# Design review: a nanobody against an ANR family transcriptional regulator

The starting design was a 126-residue nanobody modelled against the helical face of an ANR family transcriptional regulator from Pasteurellaceae. All structures and effects on binding described here came from structure prediction, and none was measured.

Target sequence: MDEKEQKHKEVAEKAAETERNGDYEKAARYWTKASLLTAKSAEFNWCNARSQFCQRMATRPFTGASK

Starting nanobody: QVQLVESGGGSVQAGGSLRLSCAASGNTSDIFAVGWFRQAPGKEREGVAALLVKVGTTYYADSVKGRFTVSLDNAKNTVYLQMNSLKPEDTALYYCAADLLEDILDFGGSDDYNYWGQGTQVTVSA

Predicted structure:
């Protein structure tokens, strides 16, 4: 496996774990880092979409208004 | 393979300003992100601000948003933390930390940054 692509997998897995834990600011940074570690356009687009989502969550955390 | 040195700490009165510097040396072109952290006595270390130097994105903790600004001087390989409208609650030991794009993450560590400076003290008196 390409060394850069292996690093991409590890960082993306960490980003997903961090997002599941609700640490959205950190998760956004990890998703952005993951996006820079892959040459695959699908993975690049996915990681950036997750990063943007996490950035929105970090600045406007959902309070569960509807329970 | 990156060394970080903080400077600019000191004592100021509430409402004052300080600018912290984080000078980087070594493989500085590999830096993906620089973060600022602080730890007050008896409290856990907390993130204050971050700059993703490769893409220009910034992050701020809610407690400092609007008062602190992070910036980069590429010519000096230095990241700054401009701290305005300082409060006694901002008193802490401040650290900068760097994460390199190509470095392996430390999966055994609790922090997401691999390289840390020594810290610089900021004290804000009433």

Residues are numbered sequentially along each chain, without an antibody numbering scheme. The binder's CDR1 residue Phe32 lay against target Arg29, Thr32, Lys33 and Leu36, with CDR2 packed alongside. In CDR3, Asp99, Glu102 and Asp112 formed salt bridges with target Lys33, Lys7 and Arg29, respectively. A script chose the substitutions, and each variant was compared with its parent, the best design up to that point.

## 1. Positions 99 and 112

Glutamate was tried in place of Asp99, with glutamine in place of Asp112; predicted binding dropped. The variant had no reliable pose. Glutamate lengthened the side chain that had paired with target Lys33, while glutamine removed the charge facing target Arg29. Either could have disturbed a salt bridge.

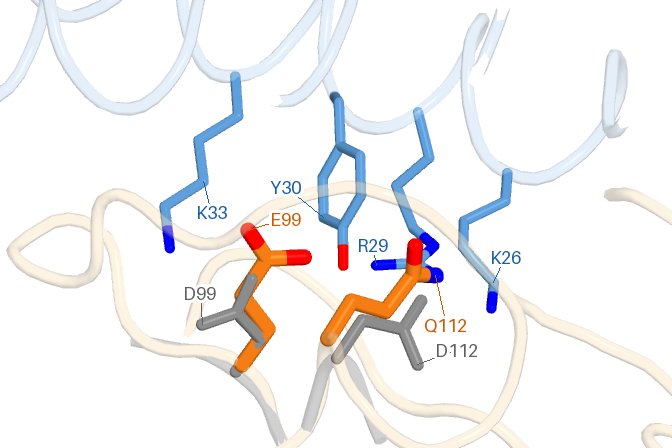
Gln112 and Glu99 overlaid on the parent's pose near target Lys26, Arg29, Tyr30 and Lys33, with old side chains gray, new ones orange and target residues blue. The close-ups each come from a single predicted structure, whose polar contacts are dashed; the discussion ignores those that don't recur across predictions.

## 2. Positions 101 and 105

Applied to the parent, phenylalanine in place of both Leu101 and Leu105 disfavored binding in the model. Leu101 had packed against target Leu36 and Leu37, whereas Leu105 had no consistent partner. A rigid ring may have fitted the leucine patch poorly, but no dependable pose emerged to show this.

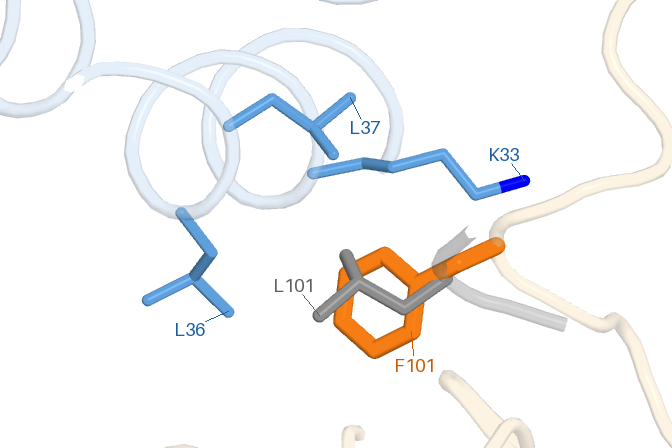
Phenylalanine in place of Leu101, near target Lys33, Leu36 and Leu37.

## 3. Positions 54 and 112

With valine in place of Lys54 and tryptophan in place of Asp112, binding was probably looser than the parent's, by prediction. The complex was left uncertain. Valine had less reach than the lysine that had rested on target Leu36, and tryptophan offered bulk but no charge to target Arg29.

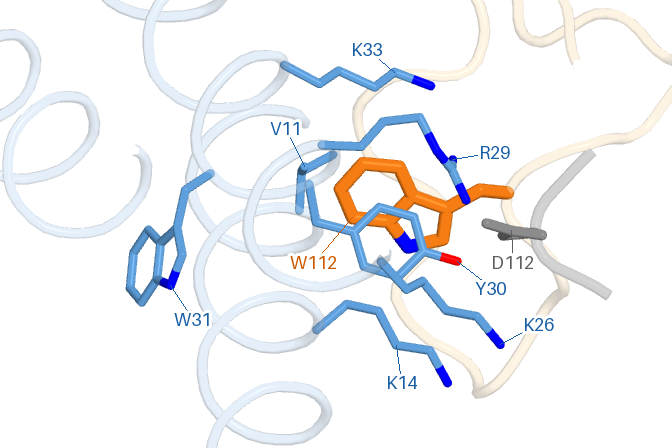
Tryptophan in place of Asp112, overlaid on the parent's pose near target Lys26, Arg29 and Tyr30.

## 4. Positions 32 and 105

The computed effect of aspartate in place of Phe32 and valine in place of Leu105 was a reduction in binding. The model could not place this variant reliably. Losing the ring that covered target Arg29, Thr32, Lys33 and Leu36 seemed the likelier cause, since Leu105 had held no stable contact.

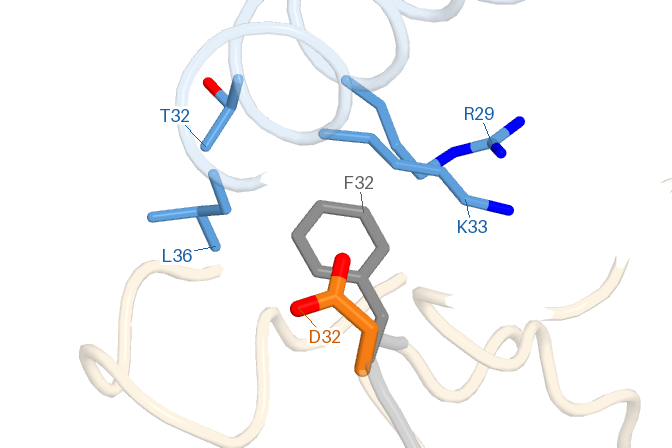
Aspartate in place of Phe32, overlaid on the parent's pose near target Arg29, Thr32, Lys33 and Leu36.

## 5. Positions 101 and 105

Methionine in place of Leu101 and tyrosine in place of Leu105 were predicted to enhance affinity, and this variant became the parent. Flexible Met101 kept target Leu36 and Leu37 and also reached Lys33. Tyr105 put an idle position to use, packing against target Val11, Lys14, Tyr30 and Lys33 and hydrogen-bonding to Lys33. Tyrosine plausibly suited this site because lysines offer both carbon chains for packing and polar tips.

The pose also shifted: binder Val55 gained target Leu36, and binder Tyr59 left target Ala28. The gain could not be assigned to one substitution.

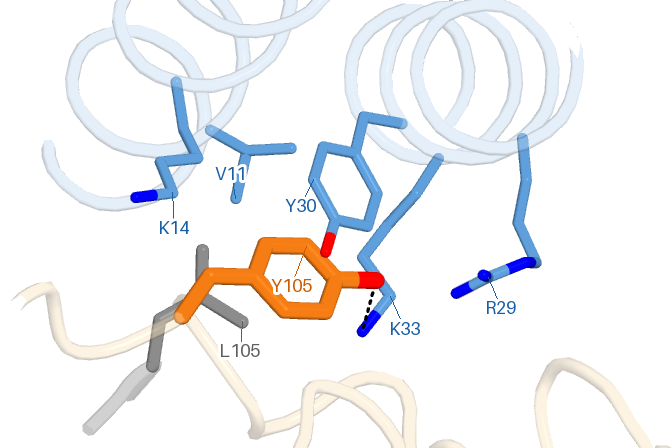
Tyrosine in place of Leu105, near target Val11, Lys14, Tyr30 and Lys33.

## 6. Positions 112 and 113

Arginine was tried in place of Asp112, with threonine in place of Tyr113; modelled binding fell sharply. No trustworthy pose remained. Both original residues had engaged target Arg29, and Asp112 had also hydrogen-bonded to target Tyr30. Arginine presumably brought repulsion to this basic site, while threonine lacked tyrosine's reach.

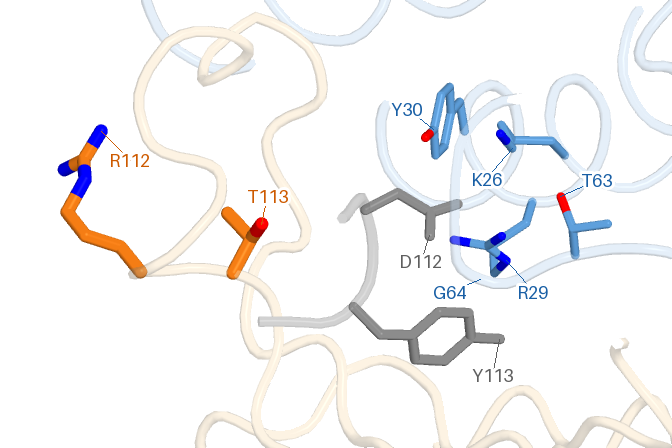
Arg112 and Thr113 overlaid on the parent's pose near target Lys26, Arg29 and Tyr30.

## 7. Positions 59 and 105

Phenylalanine in place of Tyr59 and leucine in place of Tyr105 disfavored predicted binding. Phe59 kept target Gln55 and added Glu25 and Ala28, and binder Phe37 picked up target Phe62. Leu105, however, only grazed target Lys7 and Glu10. Losing tyrosine's packing and its hydrogen bond to target Lys33 apparently outweighed the additions.

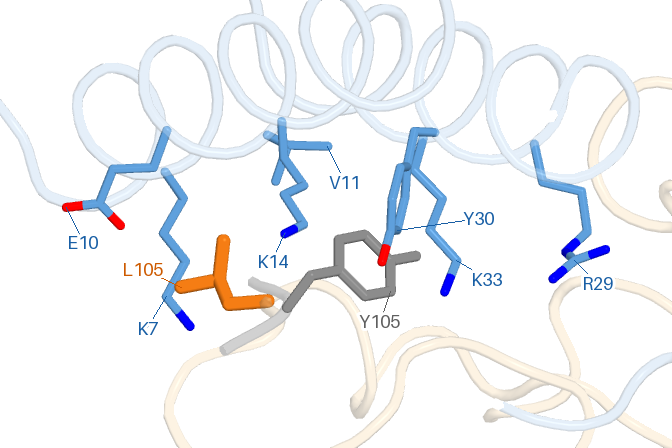
Leucine in place of Tyr105, with target Lys7, Glu10, Val11, Lys14, Tyr30 and Lys33.

## 8. Positions 105 and 107

Phenylalanine in place of Tyr105 and proline in place of Phe107 were flagged by the model as probably much looser than the parent. The pose was unresolved. Phe105 lacked the hydroxyl available for hydrogen bonding to target Lys33. Phe107 had only brushed target Lys14 and Glu17, but proline could have distorted the loop.

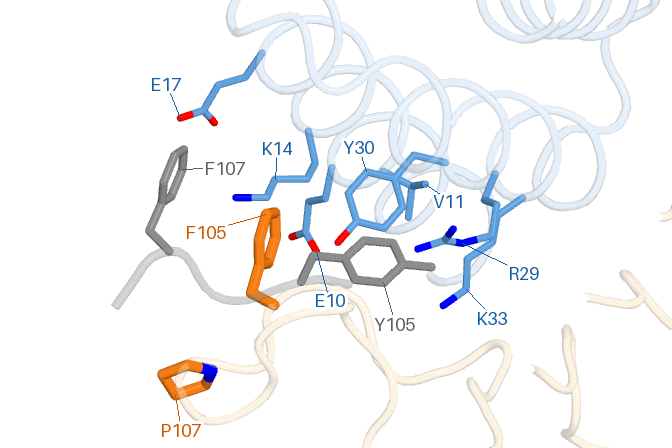
Phe105 and Pro107 near target Val11, Lys14, Glu17, Tyr30 and Lys33.

## 9. Positions 112 and 113

The predicted effect of alanine in place of Asp112 and phenylalanine in place of Tyr113 was a large reduction in binding. The variant found no settled position. Alanine could neither pair with target Arg29 nor hydrogen-bond to target Tyr30, and phenylalanine lacked the hydroxyl that had probably bonded to Arg29.

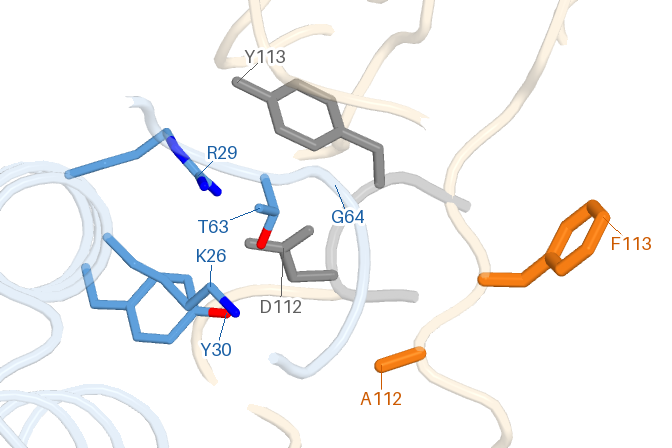
Ala112 and Phe113 overlaid on the parent's pose near target Lys26, Arg29 and Tyr30.

## 10. Positions 104 and 105

Serine in place of Ile104 and asparagine in place of Tyr105 were computed to reduce affinity. Ile104 had packed against target Lys7 and Val11; serine merely skimmed Lys7, and Asn105 had no lasting contact. Binder Asp103 lost its backbone hydrogen bond to target Lys33, although binder Phe37 gained target Phe62. Small polar residues seemed unable to cover this surface.

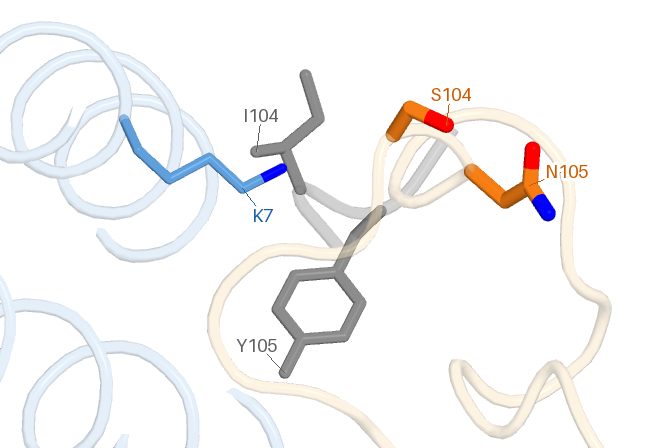
Asn105 and Ser104 near target Lys7, with the parent binder overlaid on the new pose.

## 11. Positions 52 and 105

Isoleucine was tried in place of Leu52, with tryptophan in place of Tyr105; binding dropped steeply, according to the model. No credible pose was found. Branching nearer the backbone may have spoiled position 52's fit against target Arg29 and Thr32, or tryptophan may have been too bulky for tyrosine's site.

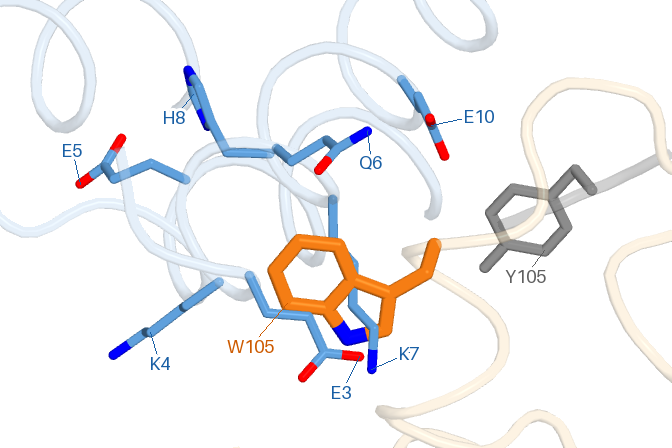
Tryptophan in place of Tyr105, overlaid on the parent's pose, with target Gln6, Lys7, His8 and Glu10.

## 12. Positions 100 and 105

Applied to the parent, isoleucine in place of Leu100 and aspartate in place of Tyr105 strongly disfavored modelled binding. The pose became uncertain. Leu100 had bonded to target Lys33 through the backbone, which isoleucine might have strained. Aspartate offered charge to the nearby lysines but little of tyrosine's packing surface.

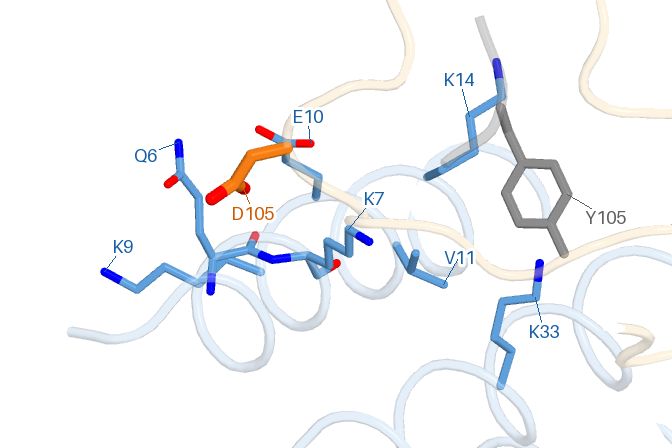
Aspartate in place of Tyr105, overlaid on the parent's pose, with target Lys7, Val11, Lys14 and Lys33.

## 13. Positions 107 and 113

With histidine in place of Phe107 and glutamate in place of Tyr113, binding was expected to be far looser than the parent's. The model gave no firm placement. Phe107 had been peripheral, and glutamate might have paired with target Arg29 where tyrosine had packed, so the contacts did not readily explain the loss.

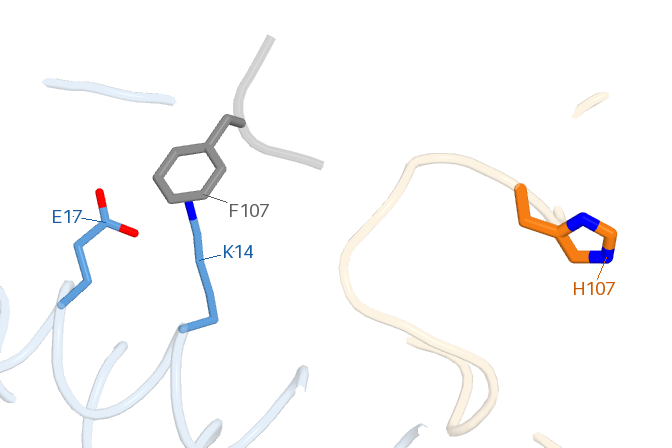
Histidine in place of Phe107, overlaid on the parent's pose near target Lys14 and Glu17.

## 14. Positions 103 and 112

The modelled effect of glutamate in place of Asp103 and valine in place of Asp112 was a large reduction in binding. No reliable complex emerged. Glutamate could in principle have kept the backbone bond to target Lys33, whereas valine could not keep the salt bridge to target Arg29, making position 112 the stronger suspect.

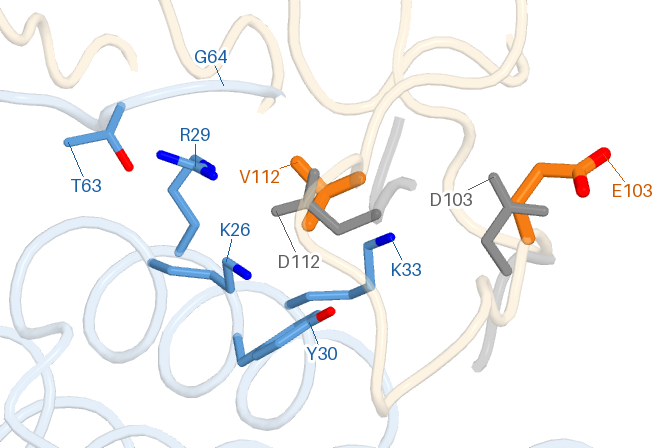
Val112 and Glu103 near target Lys26, Arg29, Tyr30 and Lys33.

## 15. Positions 106 and 113

Glycine in place of Asp106 and phenylalanine in place of Tyr113 were predicted to enhance affinity, and both were carried forward. Gly106 lightly touched target Lys14, where aspartate had made no stable contact. Phe113 lost the hydrogen bond to target Arg29 and hardly met it. Binder Tyr59 gained packing on Arg29, but binder Asp99 lost a salt bridge to it and Met101 left target Lys33.

These contacts did not explain the gain; glycine may have relaxed the loop. Tolerance of Phe113 pointed to Ala112 as the main problem in variant 9.

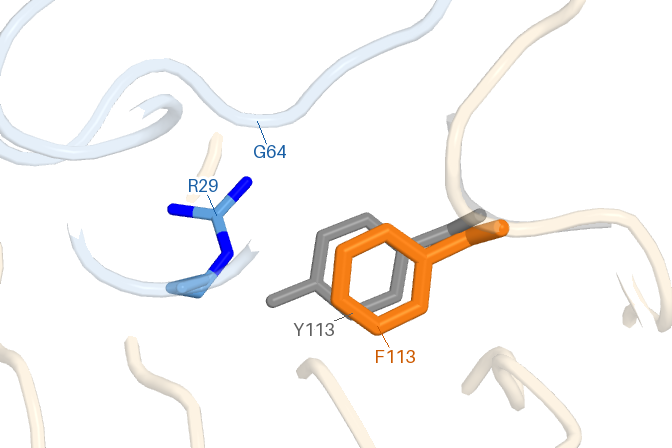
Phenylalanine in place of Tyr113, near target Arg29 and Gly64.

## 16. Positions 103 and 112

Glutamine was tried in place of Asp103, with isoleucine in place of Asp112; computed binding fell sharply. The pose could not be trusted. Asp103 had made a backbone bond to target Lys33, and Asp112 had paired with target Arg29 and packed on Tyr30. Removing both negative charges probably suited this basic face poorly.

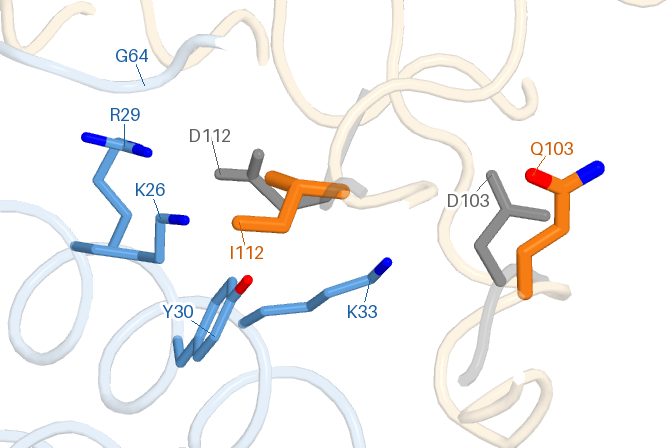
Ile112 and Gln103 overlaid on the parent's pose near target Arg29, Tyr30 and Lys33.

## 17. Positions 105 and 112

Phenylalanine in place of Tyr105 and glutamate in place of Asp112 strongly disfavored binding in the prediction. Although both were conservative, no dependable pose survived. Phenylalanine again removed the hydroxyl likely to have bonded to target Lys33, while glutamate kept the charge facing target Arg29 but extended its reach.

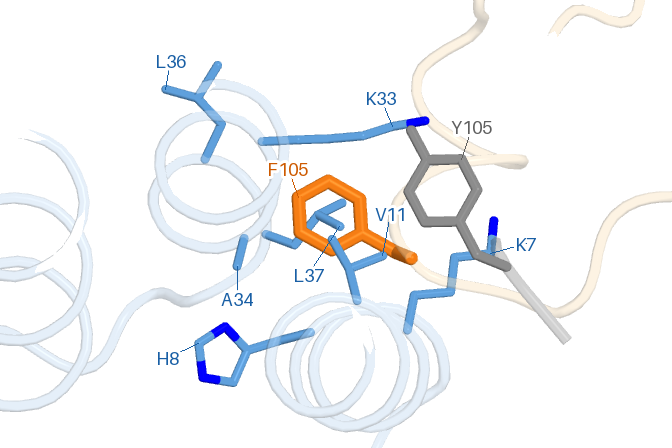
Phenylalanine in place of Tyr105, overlaid on the parent's pose near target Val11, Lys33, Leu36 and Leu37.

## 18. Positions 111 and 112

Tryptophan in place of Asp111 and glutamate in place of Asp112 were flagged by the model as probably tighter than the parent, and this variant replaced it. Asp111 had only grazed target Ala65; the larger Trp111 packed against Ser66 in the same loop, and binder Phe113 gained target Gly64. Glu112 preserved the salt bridge to target Arg29 and the packing on Tyr30.

Added loop contact was a plausible source of the gain. The tolerance of Glu112 here also implicated Phe105 in variant 17.

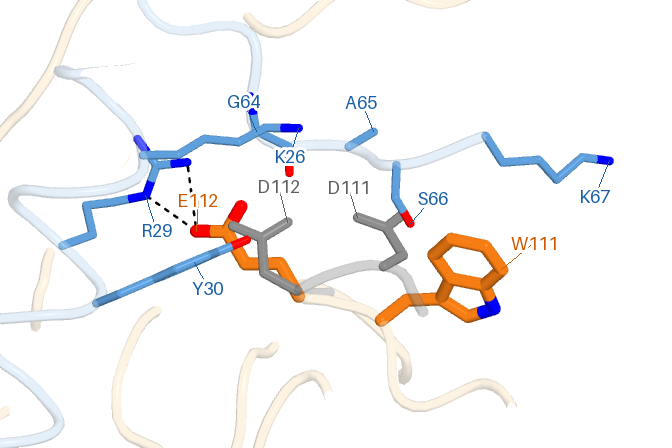
Glu112 and Trp111 near target Arg29, Tyr30, Gly64, Ala65 and Ser66.

## 19. Positions 55 and 104

The predicted effect of threonine in place of Val55 and valine in place of Ile104 was a large reduction in binding, so the parent was retained. No convincing pose was obtained. Threonine put a hydroxyl where valine had packed against target Thr32 and Leu36, and Val104 shortened the side chain covering target Lys7, Glu10 and Val11. Either could have weakened nonpolar packing.

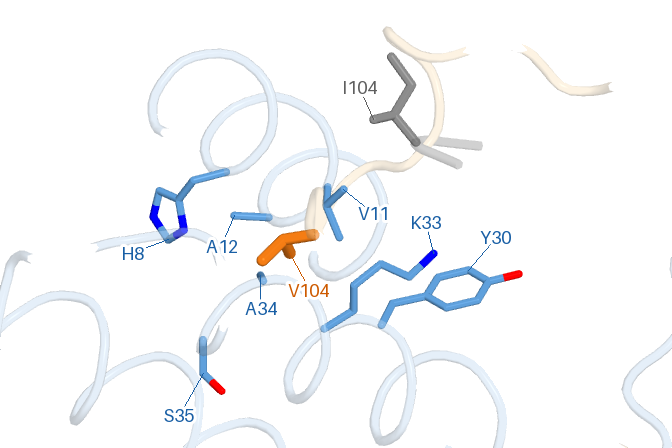
Valine in place of Ile104, overlaid on the parent's pose, with target Val11, Tyr30 and Lys33.

## The final design and the target's preferences

Variant 18 was the best overall, carrying Met101, Tyr105, Gly106, Trp111, Glu112 and Phe113. Its predicted binding was far better than the starting design's, though confidence in the interface was moderate.

Final nanobody: QVQLVESGGGSVQAGGSLRLSCAASGNTSDIFAVGWFRQAPGKEREGVAALLVKVGTTYYADSVKGRFTVSLDNAKNTVYLQMNSLKPEDTALYYCAADLMEDIYGFGGSWEFNYWGQGTQVTVSA

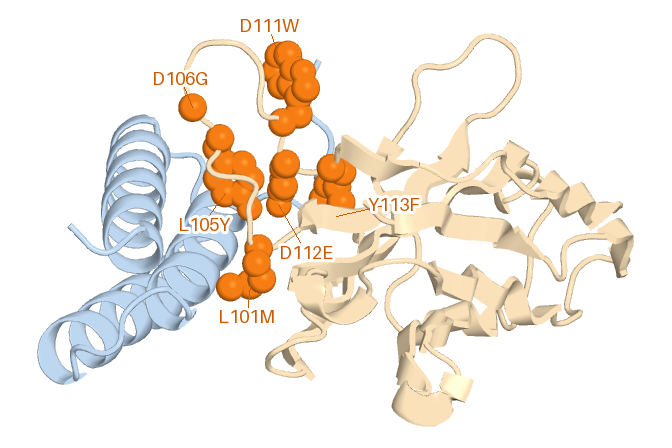
The final complex, with the target pale blue, the binder pale orange and side chains that differ from the start as orange spheres.

Because substitutions always came in pairs, preferences at single positions remained inferences. The predictions favored a binder organized around target Lys33 and Arg29. Lys33 received a salt bridge from binder Asp99, backbone hydrogen bonds from Leu100 and Asp103, and both packing and a hydrogen bond from Tyr105. Arg29 favored an acidic partner at binder position 112, either aspartate or glutamate.

Around these, the predictions favored nonpolar cover: binder Phe32, Leu52, Val55 and Met101 along the target helix and its end, from Arg29 to Leu37, and Ile104 against target Val11. Binder Phe37, Ala50, Tyr59, Trp111 and Phe113 lined the target loop from Phe62 to Ser66, and glycine was accepted at binder position 106.

The clearest changes to avoid were removing the negative charge at binder position 112 and replacing Tyr105, even with phenylalanine or tryptophan. Every such variant had weaker predicted binding, as did those with smaller or more polar side chains at binder positions 32, 55 and 104.